Scientist: The target is an AP2/ERF domain-containing protein from Bacteroidota.

Target sequence: MEKKGRPATKPPTLKEGFYLEVRSKGSSTGVKIRRDTKAEMEFAVRQYEKSKTVTYLGEVKAGRWVDGKNAGKKT

Starting antibody Fv: VH: EVQLVESGGGLVQPGGSLRLSCAASGYTFTIFRDHWVRQAPGKGLEWIGGILLPFGFPIFSPKFKGRFTISADTSKNTAYLQMNSLRAEDTAVYYCARRDLSEKKDYWGQGTLVTVSS VL: DIQMTQSPSSLSASVGDRVTITCRASSSSDDSLVHWYQQKPGKAPKLLIYSASTLQSGVPSRFSGSRSGTDFTLTISSLQPEDFATYYCQQDDLPQSQWTFGQGTKVEIK

Predicted structure:
């Protein structure tokens, strides 16, 4: 049986942790920031929101987004 | 749509305590700050503090630090305002408001009245 | 310590009048935002204008906002009976995550 239409190479499964997108004002793209714990992520949010737009992408566990903007998706 | 409902207000004697709740329903934003704002009868709006969710760290107006505590239970989508050592000047309608950090919106409850009187 | 000085504290105007309310921040930076709220008796405040000039969805186009330095202005171009309310400016100090309200302006219809 042939393997049809090899899917596009997907990015590697993301490392477990908490993810935040940080964007400069007016930019449509941003940088992904990862932290190990909720407390570390809250600190990061407070630092970045001073001058940036922040979006909480979610927590990654076992290759899946368990909360946040990406909740329910596979990484 | 997001709806916020405050509860826990009522009549309390000076020196007493109350815990107010702000229960949210509808669309749940991924990251937001819940704020407590009060309004004494015939007076303006006064910010008490906020809490960044889902992470749980509160920020207070310097005026209220020490007597008031803000917390949340994210599993219940509910924020709390614990008020201790209440005084007559704490008599007000207490609102909760939610600001979505990714959008340019906020949502307000209809308020709960706290009356501090002997 | 940031203060928002709002004027006038009250005003009376007729339906159709142009109404202007001003708010001055004692200190502001590019990282701070100023918003405008409407509050009717017995109701929660309603956000009208985000960040000086951006109208919220569903807010009539007769409302507008502007900024000049630390001075912020809310204008109602043609006052309507439903605009009887108290208006507040509010600074959102993003670096310190603090809110500061002006003292309010009560708009009464003659």
């Amino acid at each position: 049986m042939e393997k049809k239409g090899r899917p596009a190479t997907k990015p590697p499964t993301l490392k477990e942790g908490f993810y935040l997108e940080v964007r400069s004002k007016g930019s449509s793209t941003g940088v992904k920031i990862r932290r190990d714990t909720k407390a570390e992520m809250e600190f990061a949010v407070r630092q970045y929101e001073k001058s940036k737009t922040v979006t909480y992408l979610g927590e990654v566990k076992a290759g899946r987004w368990v909360d946040g903007k990406n909740a329910g998706k596979k990484t | 749509e997001v709806q916020l409902v405050e509860s826990g207000g009522g009549l309390v004697q000076p020196g007493g305590s109350l815990r107010l709740s702000c229960a949210a329903s509808g669309y749940t934003f991924t990251i937001f700050r819940d704020h407590w704002v009060r309004q004494a009868p015939g007076k303006g709006l006064e910010w008490i503090g906020g809490i960044l969710l889902p992470f749980g760290f509160p920020i207070f107006s310097p005026k209220f630090k020490g007597r008031f505590t803000i917390s949340a239970d994210t599993s219940k989508n509910t924020a709390y305002l614990q008020m201790n050592s209440l005084r007559a000047e704490d008599t007000a309608v207490y609102y909760c408001a939610r600001r979505d950090l990714s959008e340019k919106k906020d949502y307000w409850g209809q308020g709960t009245l706290v009356t501090v009187s002997s | 310590d940031i203060q928002m000085t709002q004027s006038p504290s009250s005003l009376s105007a007729s339906v159709g009048d142009r109404v202007t309310i001003t708010c001055r921040a004692s200190s502001s930076s590019d990282d701070s935002l100023v918003h405008w709220y409407q509050q009717k008796p017995g109701k929660a405040p309603k956000l009208l204008i985000y960040s000086a000039s951006t109208l919220q969805s569903g807010v009539p186009s007769r409302f507008s906002g502007s900024r000049s330095g630390t001075d912020f202005t809310l204008t109602i171009s043609s006052l309507q009976p439903e605009d009887f309310a108290t208006y507040y400016c509010q600074q959102d100090d993003l670096p310190q995550s603090q809110w500061t309200f002006g003292q309010g302006t009560k708009v009464e219809i003659k």

Colleague: The structures and binding outcomes here are all predictions, with no affinity measurements behind them.

Scientist: Numbering sequentially along each chain, with H: for heavy, L: for light and no prefix for the target, what does H:Pro54Val do in CDR-H2?

Colleague: Predicted binding is unchanged, so the starting design remains the template, our best so far. Valine rests against the target's Tyr56, as proline does. H:Ile31 gains contact with Leu20 and Val54, including a backbone hydrogen bond to Val54, while H:Leu52 loses Val45. These shifts may offset each other.

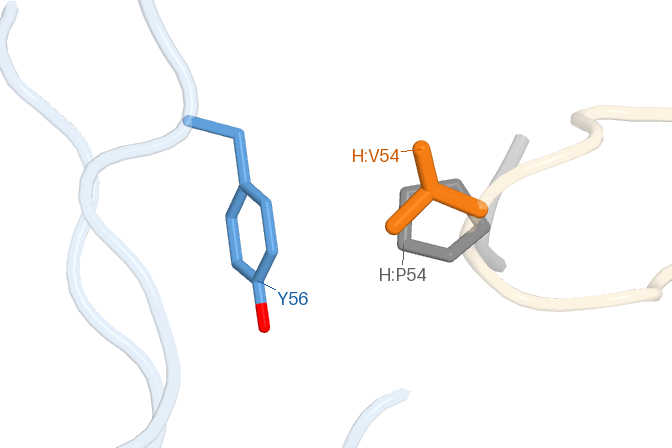
H:Pro54Val beside target Tyr56, with the old side chain gray, the new one orange and target residues blue. These views use one predicted model apiece and draw its polar contacts as dashes; some don't hold up in repeat predictions, and the text doesn't count them.

Scientist: How does L:Asp30Ser fare in CDR-L1?

Colleague: It ranks better and becomes the template. The substitution removes a negative charge, but neither residue keeps a steady contact with the target, so the contacts don't explain the gain.

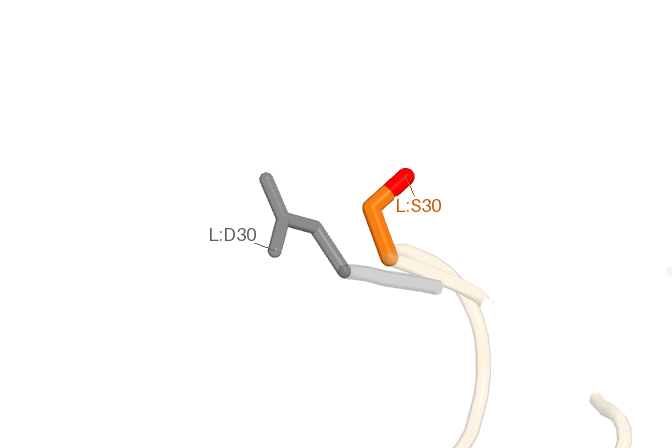
L:Asp30Ser, with the old binder overlaid on the new pose and no target residue near enough to draw.

Scientist: And H:Leu52Ile, in CDR-H2?

Colleague: Predicted binding is sharply reduced, and the template stays. Leucine lies against Glu42 and Val45 on the target's helix, whereas the isoleucine variant cannot be placed reliably. The two are isomers, so shape is the likely issue: isoleucine branches closer to the backbone and may not fit here.

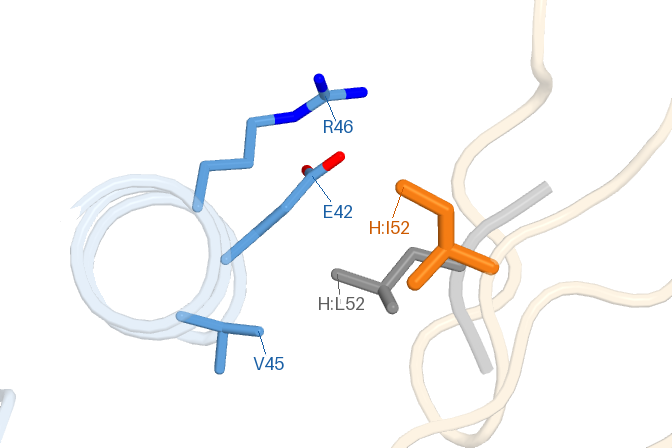
H:Leu52Ile with target Glu42, Val45 and Arg46.

Scientist: What about H:Leu52Asn + H:Phe57Trp + L:Ser97Gln?

Colleague: That ranks worse and is dropped. In the template, H:Leu52 meets Glu42 and Val45, H:Phe57 covers Lys38, Ala39 and Glu42, and L:Ser97 in CDR-L3 hydrogen bonds to Arg46. The variant's placement is too uncertain to give new contacts. Added polarity at H:52 or bulk at the other sites could be responsible, but this round cannot separate them.

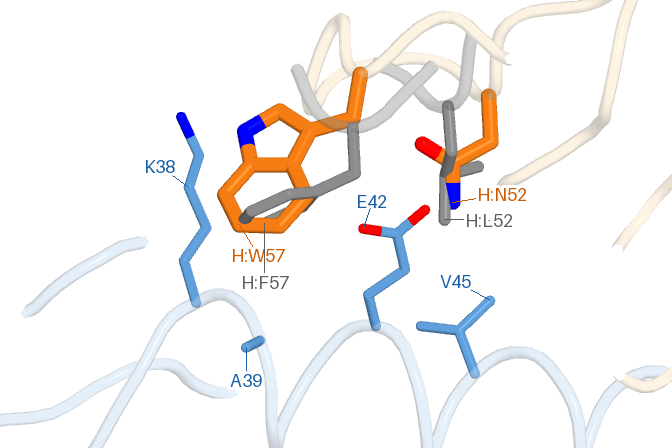
H:Leu52Asn + H:Phe57Trp with target Lys38, Ala39, Glu42 and Val45.

Scientist: What happens with H:Phe55Tyr, in CDR-H2?

Colleague: It is predicted to weaken binding greatly, so phenylalanine stays. Its ring sits among Lys38, Met41, Glu42 and Tyr56, where the target's helix meets a strand. With tyrosine, no dependable binding arrangement emerges. The site may lack room or a hydrogen-bond partner for the added hydroxyl.

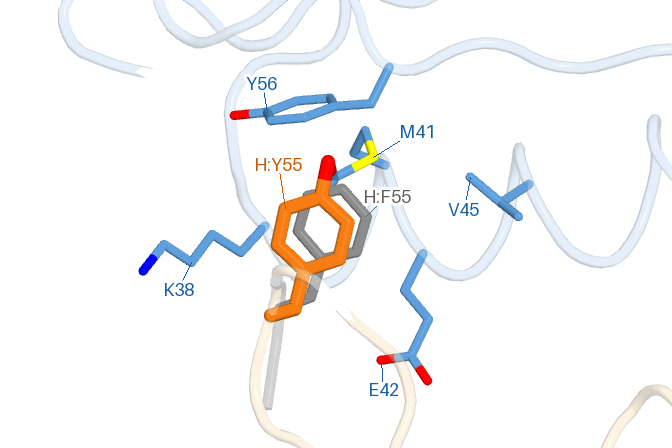
H:Phe55Tyr with target Lys38, Met41, Glu42, Val45 and Tyr56.

Scientist: How about L:Leu94Ile, in CDR-L3?

Colleague: The ranking holds level, and we keep leucine. Both side chains lie against Glu49 and Lys50, although H:Phe55 loses its contact with Glu42. This position seems less particular about branching than H:52.

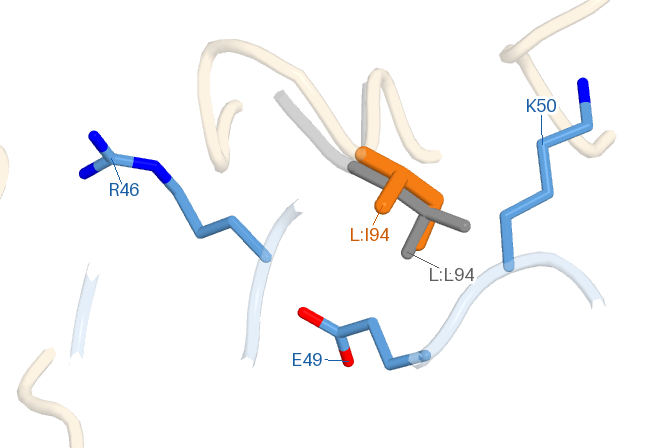
L:Leu94Ile with target Arg46, Glu49 and Lys50.

Scientist: What comes of H:Leu101Ile + H:Ser102Asn + L:Ser97Ala, across both CDR3 loops?

Colleague: Predicted binding is improved, and all three enter the template. H:Ile101 keeps leucine's contact with Glu49 and also reaches Val54. H:Asn102 preserves serine's hydrogen bond to the Val54 backbone and adds contact with Thr53. L:Ala97 gives up the hydrogen bond to Arg46 and only grazes it, while H:Phe55 loses Glu42. Fuller coverage of the target's strand may outweigh those losses, though no single substitution can take the credit.

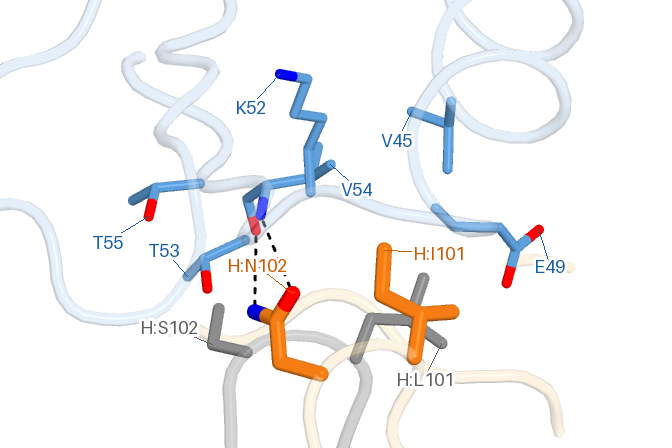
H:Leu101Ile + H:Ser102Asn with target Val45, Glu49, Lys52, Thr53, Val54 and Thr55.

Scientist: And L:Asp31Glu, in CDR-L1?

Colleague: It leaves predicted binding unchanged, so aspartate stays. Either acid touches Lys50, in a target loop, and forms a salt bridge with it. A flexible lysine can probably accommodate both lengths.

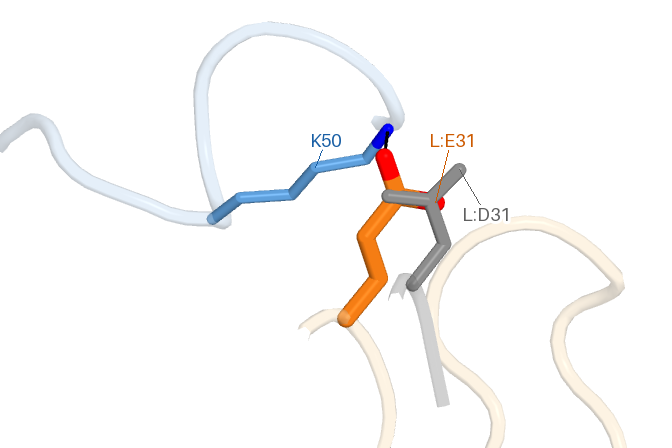
L:Asp31Glu with target Lys50.

Scientist: Where does H:Leu52Ile + H:Phe55Leu + H:Ile101Lys land?

Colleague: It ranks far worse and is discarded. In the template, H:Leu52 touches Glu42 and Val45, H:Phe55 touches Met41, Val45 and Tyr56, and H:Ile101 touches Glu49 and Val54. The variant has no trustworthy placement to compare. H:Leu52Ile alone gave a similar drop and could account for this one, so we learn little about the other two.

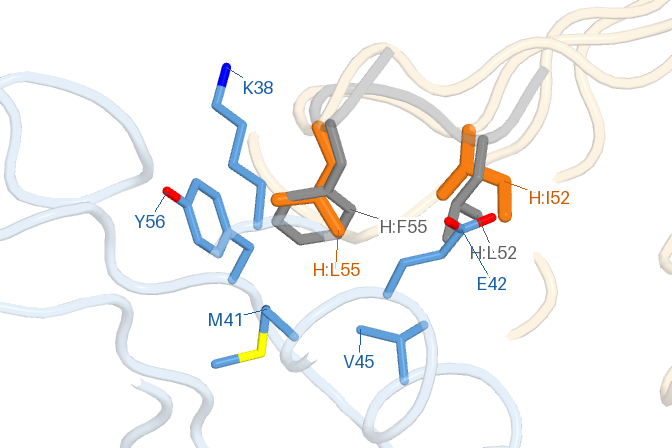
H:Leu52Ile + H:Phe55Leu with target Lys38, Met41, Glu42, Val45 and Tyr56.

Scientist: What does H:Pro54Val do on the current template?

Colleague: Here it is predicted to weaken binding, and proline stays. Both residues again touch Tyr56. H:Ile31 gains Thr55, H:Phe55 gains Glu42, and L:Ser30 makes a backbone hydrogen bond to Lys50, while H:Phe57 loses Glu42. Those shifts don't readily explain the decline. Since this substitution was neutral earlier, its effect appears to depend on the rest of the binder.

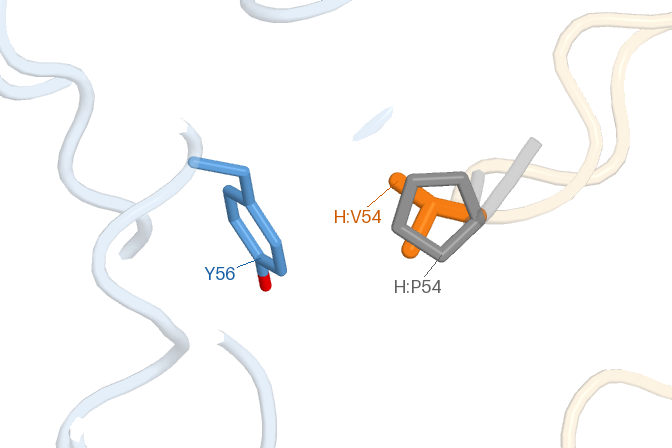
H:Pro54Val with target Tyr56.

Scientist: How does H:Phe57Val do, in CDR-H2?

Colleague: This one ranks better and is carried forward. Valine keeps the contact that phenylalanine makes with Glu42, and nothing new appears to explain the gain. A large aromatic ring seems unnecessary against this polar part of the helix.

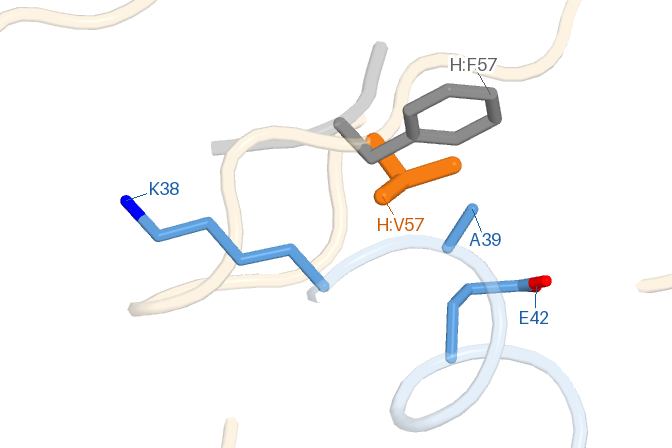
H:Phe57Val with target Lys38, Ala39 and Glu42.

Scientist: What about H:Arg33Trp + H:Pro54Asp + H:Ile101Tyr, one in each heavy-chain CDR?

Colleague: Predicted binding is reduced, so the template stands. The antibody also settles in a different position. H:Arg33's salt bridge to Glu49 gives way to tryptophan against Phe43. H:Asp54 hydrogen bonds to Ser51 where proline had touched Tyr56, and H:Tyr101 meets Phe43 instead of Glu49 and Val54. Losing the charge pair may help dislodge the original arrangement, but no variant tests that alone.

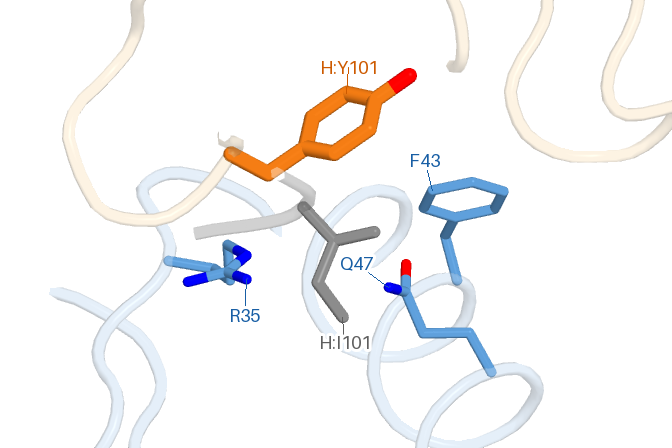
H:Ile101Tyr with target Arg35, Phe43 and Gln47, the old binder overlaid on the new pose.

Scientist: And H:Phe55Leu by itself?

Colleague: It is predicted to strengthen binding and joins the template. Leucine keeps phenylalanine's contacts with Lys38, Met41 and Tyr56, adds Glu42, and makes a backbone hydrogen bond to Lys38. The smaller nonpolar side chain may let the loop sit more snugly, consistent with tyrosine's poor showing.

Elsewhere, H:Asn102 gains side-by-side contact with Val54, and L:Leu33 reaches Lys50. The improvement comes despite H:Ile31 losing Tyr56, H:Ile101 losing Val54, L:Asp31 losing its salt bridge, and H:Arg33 approaching the similarly charged Arg46.

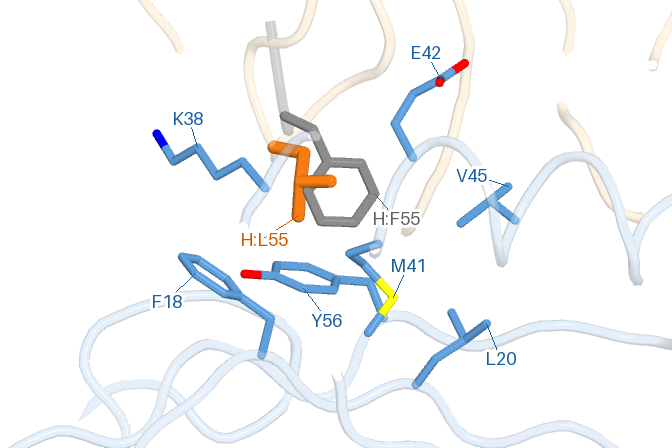
H:Phe55Leu with target Phe18, Leu20, Lys38, Met41, Glu42, Val45 and Tyr56.

Scientist: What does H:Ile31Tyr do, in CDR-H1?

Colleague: It ranks much worse, and isoleucine is retained. Isoleucine spans Val45 on the helix and Val54 on the strand. Tyrosine touches both, plus Leu20, Thr55 and Tyr56, so lost contacts are not the explanation. Its larger ring may crowd the site or bury a hydroxyl unfavorably.

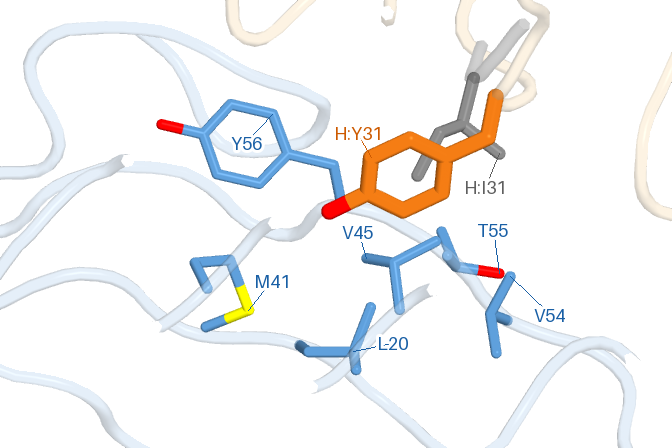
H:Ile31Tyr with target Leu20, Met41, Val45, Val54, Thr55 and Tyr56.

Scientist: How does H:Leu55Pro + L:Asp31Trp + L:Leu94Ile compare?

Colleague: The combination is predicted to weaken binding and is set aside. H:Pro55 keeps Lys38 and Met41 but loses Glu42, Tyr56 and the backbone hydrogen bond. L:Trp31 lies against Gln47, whereas aspartate just brushed Lys50. L:Ile94 keeps a backbone hydrogen bond to Arg46 but rests on that residue instead of Glu49 and Lys50. H:Ile101 gains Val45, and L:Leu33 loses Lys50. Weaker anchoring at H:55 and around Lys50 is plausible, though the effects are entangled.

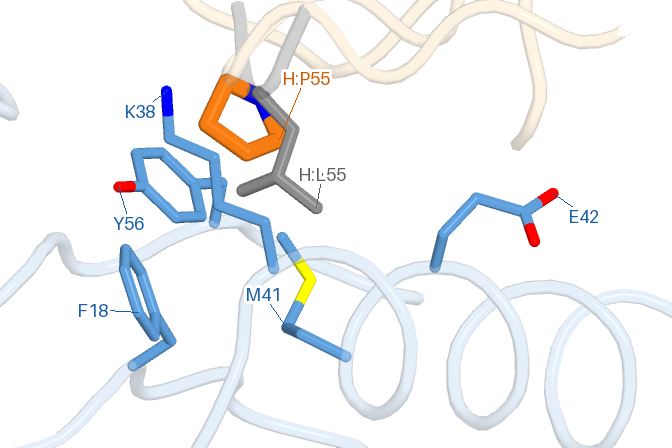
H:Leu55Pro with target Phe18, Lys38, Met41, Glu42 and Tyr56.

Scientist: And L:Pro95Leu, in CDR-L3?

Colleague: Predicted binding is essentially the same, so proline remains. Both residues hydrogen bond to Arg46 through their backbone, which may be why the side chain matters little.

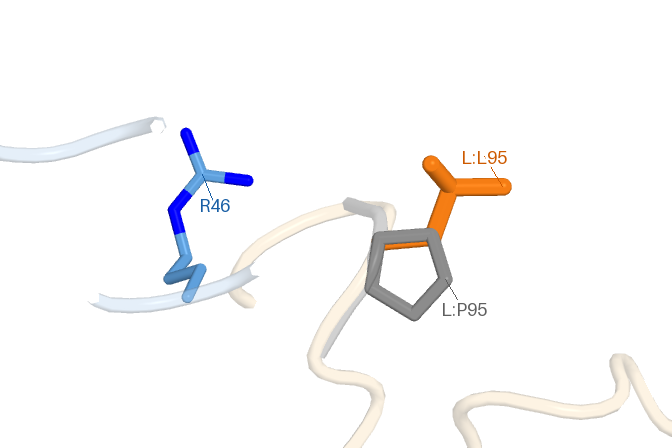
L:Pro95Leu with target Arg46.

Scientist: Which design is best overall?

Colleague: The one carrying H:Phe55Leu + H:Phe57Val + H:Leu101Ile + H:Ser102Asn + L:Asp30Ser + L:Ser97Ala. It ranks far better than the start, and its interface is predicted with confidence.

Final sequence: VH: EVQLVESGGGLVQPGGSLRLSCAASGYTFTIFRDHWVRQAPGKGLEWIGGILLPLGVPIFSPKFKGRFTISADTSKNTAYLQMNSLRAEDTAVYYCARRDINEKKDYWGQGTLVTVSS VL: DIQMTQSPSSLSASVGDRVTITCRASSSSSDSLVHWYQQKPGKAPKLLIYSASTLQSGVPSRFSGSRSGTDFTLTISSLQPEDFATYYCQQDDLPQAQWTFGQGTKVEIK

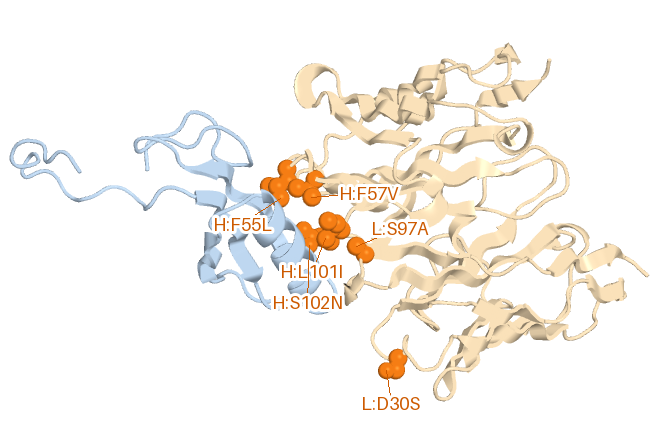
The final complex, with the target pale blue, the binder pale orange and side chains that differ from the start as orange spheres.

Scientist: So what does this target want from a binder?

Colleague: The predictions favor modestly sized nonpolar side chains along the helix and neighboring strand. H:Ile31 spans Val45 and Val54, H:Leu52 meets Glu42 and Val45, and H:Pro54 touches Tyr56. Leucine is preferred at H:55, among Lys38, Met41, Glu42 and Tyr56, and valine suffices at H:57.

Polar contacts complete the modelled interface. H:Arg33 forms a salt bridge with Glu49, which H:Ile101 also touches. H:Asn102 and H:Lys104 hydrogen bond to the backbones of Val54 and Glu49, respectively. The backbones of L:Leu94 and L:Pro95 hold Arg46, with L:Ala97 alongside, while L:Leu33 and L:Leu94 rest against Lys50. Serine is favored over aspartate at L:30, for unclear reasons.

The clearest things to avoid are isoleucine at H:52 and tyrosine at H:31 or H:55, each predicted to weaken binding sharply on its own. Valine at H:54 is neutral at best. On this surface, the predictions favor a well-fitting side chain over one that simply touches more.